Fitting a Nanobody to a GatB/YqeY Domain-Containing Protein

A surface made of helices and proline-rich loops poses a mixed chemical problem. Proline rings offer nonpolar contact, while exposed backbone groups and acidic side chains need polar partners to replace the water they lose. The target here, a GatB/YqeY domain-containing protein from Gemmatimonadota, presented such a surface to a 113-residue nanobody. All structures were modeled, so every effect on binding is a prediction rather than a measurement.

Target sequence: MRSQARSGSASSMPLSGKTAAGHGRHVPPDPSLADTLQAALATSRKAQEKDRTLLLGTLLAEVKNRRIELRRDLTEDEVIDVFRKAIKIRDDAAGQYEQGRRPELAEKERAEIKIIESFLPPPPAPEEIRAVVRQVVASGATDLGRVMGQVMPQFKGRVDGRVINRIVREELEAR

Starting nanobody: QVQLQESGGGLVQPGGSLRLSCAASGTSAFIYQTGWYRQAPGKERELVASIIGLDATLYAESVEGRFTISRDNVKNTLYLQMNSLKPEDTAMYYCRDSATKSWGQGTQVTVSS

Predicted starting complex, target first:
């Protein structure tokens, strides 16, 4: 039923974020990840989704703290970095709860990870990574370090560097 | 290079429904940030709805609760389900792929009263 799709539920675009820019434009800018997070938070409050509201509020606070540290607006990649760090913290906590035989707390951490991941780009398929590696190798890079240096920026946080490293090693060995 | 093609517009009475589609070609199976915009005669183009990431959505206040954006990653297609249509929803509707800064040609929605 459409009314039960809370994660996709509409939220108002915050006017304050748009009016602060002050630009007269014929085409509005794309909504930022931070704007989308703020809108999702508003929707979760209206829906009285307590756990979701707490999580999204924490994420927004972390984004705002990073902006204060940098004294400028974050790029989209920097906001994504905040989200990925929040995932890593929760993944580490889930592991600790499993070691401590608290699987219910581990499950809660993992549920929060799933919510955060809903805002992020999907991870690239191994074939996508391999295609990029092959292009870099074909262009003349033939050692692990040079290939990694050219491949890693193209995937920038979408996949664990160890996964990329394994694929690079496999492709270099196949030569 | 992405090419976007909208369809599904038309003439509908107030209170009616339409479902817009936007097919993307030349794009991988996943579109990170995509959305629907609209432009009424004499007005600036405005955001209607967007998706970022896997399924995080944002809606303009004027359409919240009436419109639903969705995506089919298998068909590489973006949808806009428009319910409870009003005359003020009359506009040319455009789909947008943010990564390639691409727009479709638009599909006209006319709600006559």

Numbering runs sequentially along each chain, without an antibody scheme. All substitutions were in the nanobody, and each mutant was compared with the parent sequence, meaning the best design up to that point.

The first mutant combined L54R, D55I and L58I in CDR2. Leu54 and Asp55 had formed backbone hydrogen bonds with target Ser118, Leu54 had also bonded to Leu120, and Leu58 had rested on the target's Asp35, Thr36 and Ala39. The mutant was predicted to bind more weakly and was dropped. It had no reliable modeled position, so the cause remained unclear.

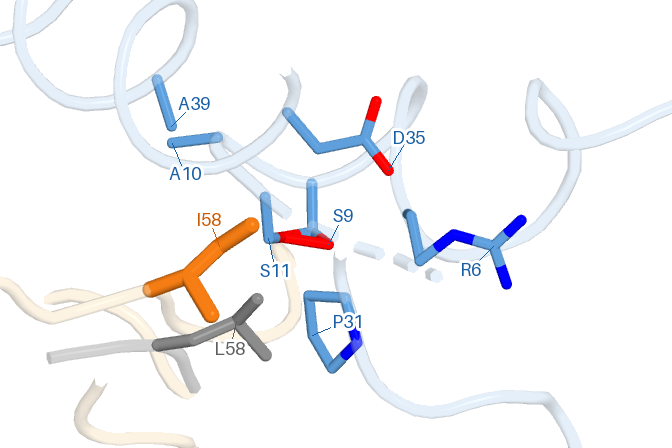
L58I near target Pro31, Asp35 and Ala39, with the old side chain gray, the new one orange and target residues blue. These views use one predicted model apiece and draw its polar contacts as dashes; the text follows the consensus of the predictions, so the two can differ.

L54P, L58K and S98L replaced the same two leucines and CDR3's Ser98, which had hydrogen-bonded to target Asp30. This set was expected to reduce affinity greatly. No dependable structure emerged. Proline lacks a backbone NH and may have upset the pairing at position 54, although either other substitution could have contributed.

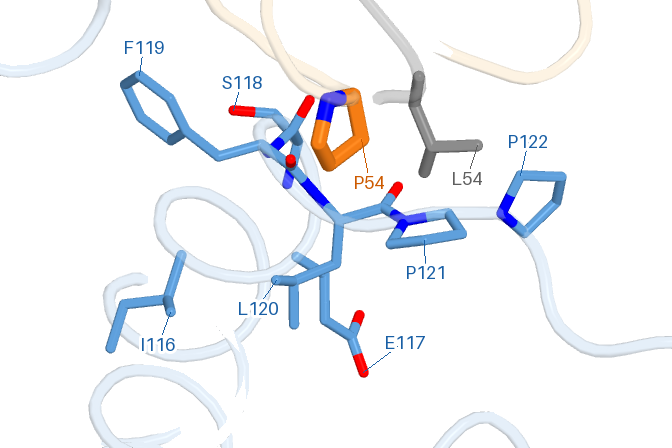
L54P, laid onto the parent's pose, beside target Ser118, Phe119 and Leu120.

Q33D altered a single CDR1 residue, a glutamine that had hydrogen-bonded to the backbone of target Pro31. By the model, the mutant was far less likely to bind, and its placement was uncertain. Aspartate cannot donate a hydrogen bond to a carbonyl, and its charge probably clashed with nearby target Asp30.

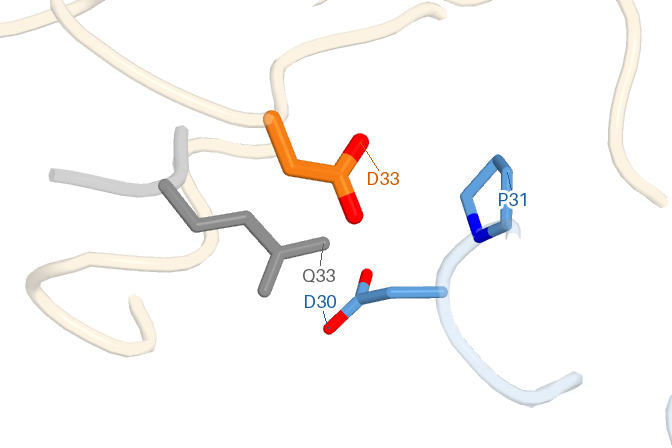
Q33D beside target Asp30 and Pro31.

L58T changed only the leucine lying against target Asp35, Thr36 and Ala39. It was computed to be unfavorable. The nanobody shifted and its Gln33 settled on target Pro31, but the threonine merely grazed Thr36. Leucine's length and nonpolar shape apparently suited this helix face better.

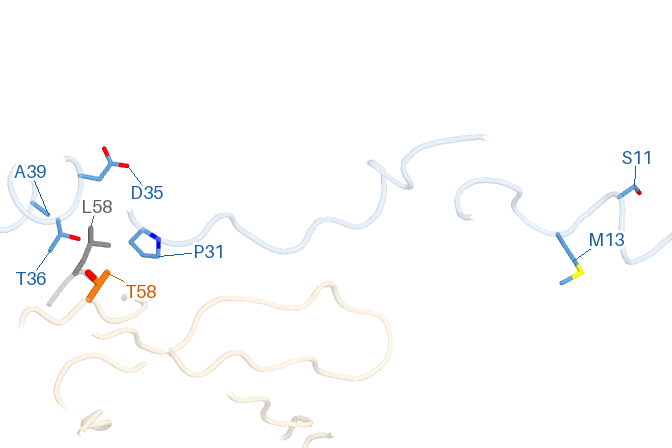
L58T with target Asp35, Thr36 and Ala39.

Y32N replaced a CDR1 tyrosine that had leaned on target Leu120 and Pro121. The substitution was expected to enhance affinity, and the mutant became the parent sequence. Asn32 kept only the Pro121 contact, while nanobody Ala56 gained a backbone hydrogen bond to target Ser118. The smaller residue may have let neighboring CDR2 seat more closely.

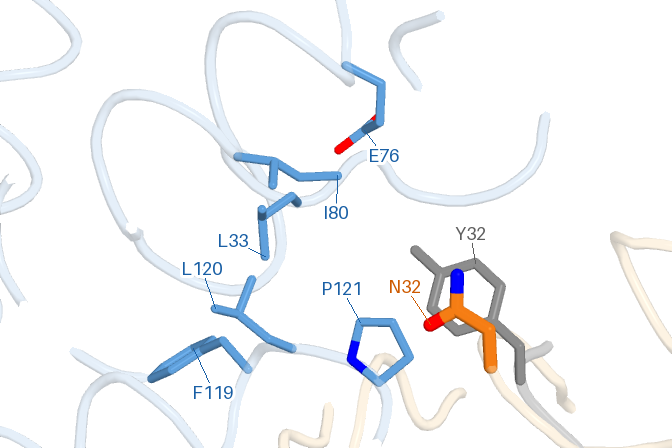
Y32N near target Phe119, Leu120 and Pro121.

Next came I31P, L54R and S98A. Ile31 had only brushed target Pro121 and Pro122, Leu54 had paired with the backbone of Ser118 and Leu120, and Ser98 had bonded to Asp30. Together they were predicted to stabilize the complex, and all were carried forward. Arg54 preserved the pairing and added a salt bridge to target Glu117, plus side-chain hydrogen bonds to the backbone of Glu117 and Leu120. Ala98 rested on Asp30, and the nanobody's new Pro31 made no lasting contact. Arginine's reach and hydrogen-bond donors offered a plausible explanation, but its effect was not isolated.

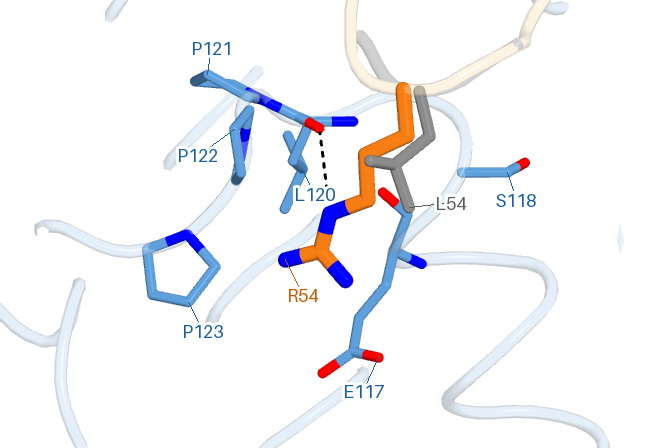
L54R with target Glu117, Ser118, Leu120 and Pro122.

Another mutant carried S28Y, D55I, L58I and A99E. Ser28 and Ala99 had lacked steady contacts, Asp55 had paired with target Ser118, and Leu58 had covered Pro31, Asp35, Thr36 and Ala39. It was predicted to bind much more weakly. Ile55 kept the pairing, but in the shifted complex Ile58 missed Thr36 and Arg54 lost its bond to the Glu117 backbone. Tyr28 and Glu99 found no partners. Branching close to the backbone may have fitted poorly at position 58, as with threonine.

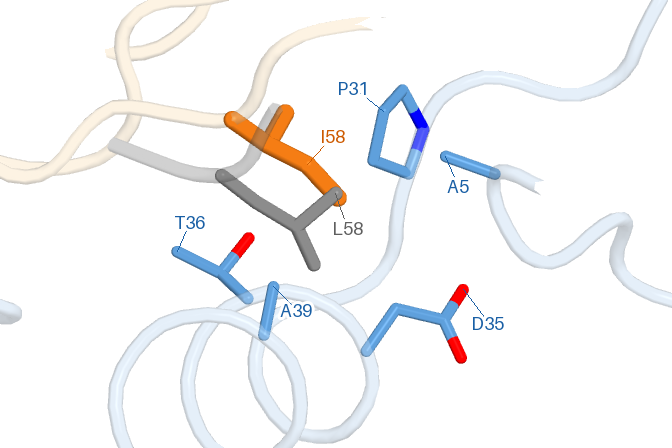
L58I with target Pro31, Asp35, Thr36 and Ala39.

N32F, I52F and G53P were then introduced together. Asn32 had lightly touched target Pro121, Ile52 had sat against Leu33 and Thr36, and Gly53 had skimmed the stretch from Ser118 to Pro121. The combination was computed to be strongly unfavorable and gave no trustworthy arrangement. Two added aromatic rings and a rigid proline may have crowded or distorted the loops.

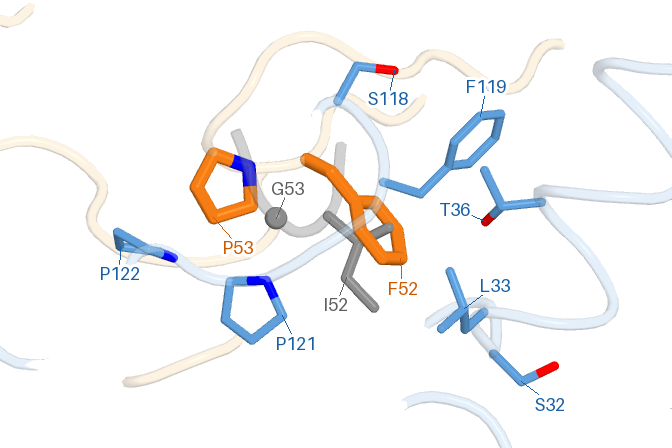
I52F and G53P near target Leu33, Thr36, Ser118 and Phe119.

Q33W returned to the glutamine bonded to the backbone of target Pro31. It was predicted to destabilize the complex severely. Tryptophan lay against Asp30 and Pro31 without making that bond, and the nanobody's Ser50, Arg54 and Leu58 each lost a contact. A bulky ring was seemingly a poor exchange for a well-placed hydrogen bond.

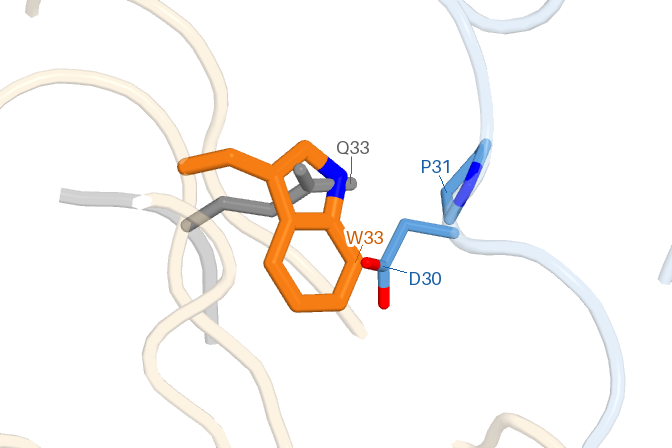
Q33W beside target Asp30 and Pro31.

Of the residues replaced by S28I, F30V, D55G and A99D, only Asp55 had held a steady contact, its backbone bond to target Ser118. This mutant was more likely to bind, by the model, and became the new parent sequence. The nanobody shifted, with Ile28 against target Glu127 and Glu128, Val30 on Pro122 and Asn32 on Pro121. Gly55 retained the backbone bond, and Asp99 made no steady contact. Framework Glu64 gained a salt bridge to target Lys46, while Arg54 let go of Glu117. The broader interface may have outweighed that loss, though no single substitution could be credited.

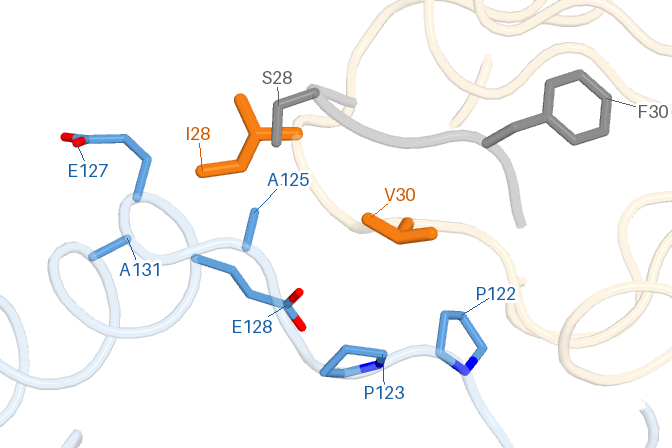
S28I and F30V near target Pro122, Glu127 and Glu128, with the old nanobody laid onto the new pose.

I28S, N32Y, Q33K and T34S all fell in CDR1. Ile28 had touched target Glu127 and Glu128, Asn32 had touched Pro121, Gln33 had bonded to the Pro31 backbone, and Thr34 had no steady partner. Predicted affinity was essentially unchanged, so the parent sequence stayed. Neither serine engaged the target, but Tyr32 reached Leu120 and Pro121, and Arg54 regained Glu117. Lys33 kept the backbone bond and formed a salt bridge with target Glu76. Gains and losses may have canceled, and a slender donor other than glutamine appeared acceptable at position 33.

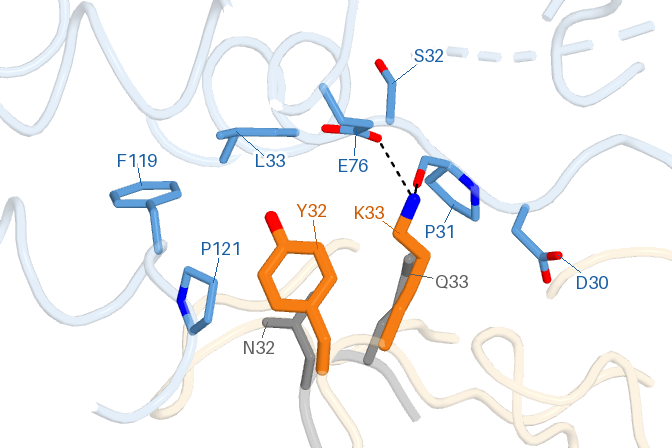
N32Y and Q33K near target Pro31, Glu76 and Pro121.

P31L, R54F and Y59E followed. Nanobody Pro31 had grazed target Pro122, and Tyr59 had no steady contact. Arg54 had paired with Ser118 and Leu120, and its side chain had bonded to the backbone of Leu120 and Pro121. The set was expected to reduce affinity and was not kept. Leu31 and Glu59 added no contacts. Phe54 lay on Ser118, Pro122 and Pro123 but retained only the Ser118 hydrogen bond. The lost bonds were a likely cause, although the accompanying shift also drew nanobody Ile52 off target Leu33.

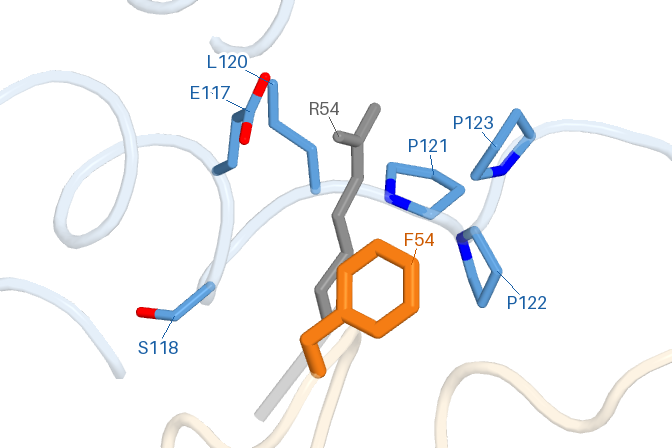
R54F with target Ser118, Leu120, Pro122 and Pro123.

I28H exchanged just the isoleucine that had touched target Glu127 and Glu128. The change was computed to be roughly neutral, and the parent sequence was retained. His28 made no lasting contact and Val30 left target Pro122, while Arg54 recovered its salt bridge to Glu117. The nanobody seemed able to trade one set of edge contacts for another.

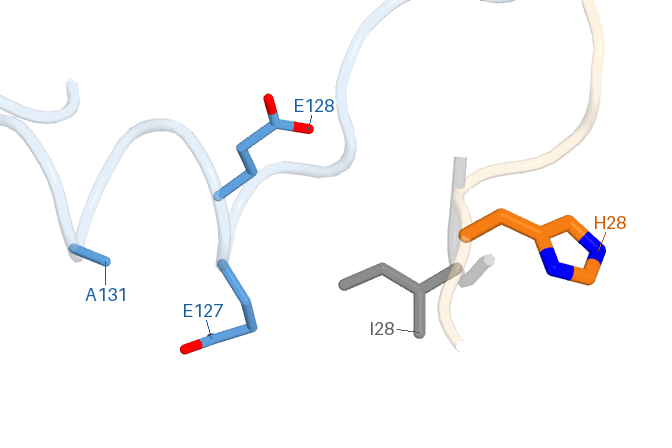
I28H near target Glu127, Glu128 and Ala131.

V30I, R54N, T57I and R96L were combined next. Val30 had contacted target Pro122, Arg54 had bonded to Ser118, Leu120 and Pro121, Thr57 had brushed Thr36, and Arg96 had formed a salt bridge with Asp30. A large loss of affinity was predicted, with no reliable structure. Removing both arginines probably cost important polar contacts, but their separate roles were unresolved.

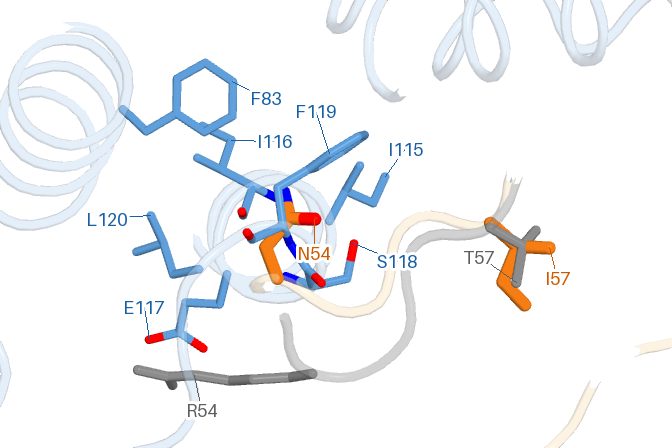
R54N and T57I, laid onto the parent's pose, near target Glu117, Ser118, Phe119 and Leu120.

In the mutant bearing G53L, A56G, R96Y and A98V, the replaced Gly53 had skirted target Ser118 through Pro122. Ala56 had bonded to Ser118 and rested on Phe119, while Arg96 and Ala98 had both met Asp30. By the model, binding was far less likely, and the nanobody could not be placed with confidence. Crowding at position 53 and loss of the Asp30 salt bridge were both plausible causes.

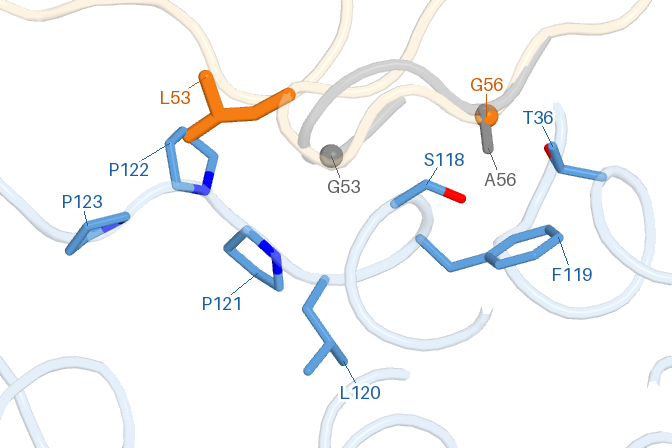
G53L and A56G, laid onto the parent's pose, near target Ser118, Phe119 and Pro121.

The best design overall therefore carried S28I, F30V, I31P, Y32N, L54R, D55G, S98A and A99D. It was predicted to bind far more tightly than the starting nanobody, through a confidently modeled interface.

Final nanobody: QVQLQESGGGLVQPGGSLRLSCAASGTIAVPNQTGWYRQAPGKERELVASIIGRGATLYAESVEGRFTISRDNVKNTLYLQMNSLKPEDTAMYYCRDADTKSWGQGTQVTVSS

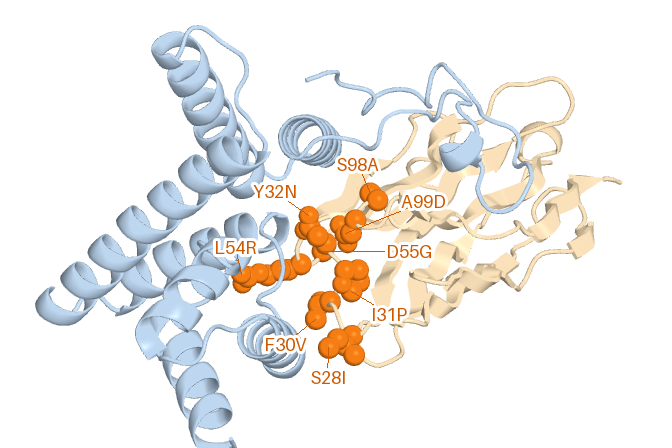
The whole final complex, with the target pale blue, the nanobody pale orange and side chains that differ from the start as orange spheres.

Taken together, the predictions favored a nanobody whose residues 54 to 56 paired with the backbone of target Ser118 and Leu120, with arginine at 54 supplying further hydrogen bonds. Around target Asp30 and Pro31, they favored a slender donor at 33, with Arg96 and framework Tyr37 as partners for the aspartate. The helix carrying target Leu33, Thr36 and Ala39 was best met by nonpolar Ile52 and Leu58. Modest side chains at 30 and 32 suited target Pro121 and Pro122, while position 28 was more forgiving.

The clearest things to avoid, by the model, were aspartate or tryptophan at 33 and threonine at 58. Replacing Gly53 or Arg96, or putting isoleucine at 58, also looked unfavorable, although that evidence came only from mutants with several substitutions.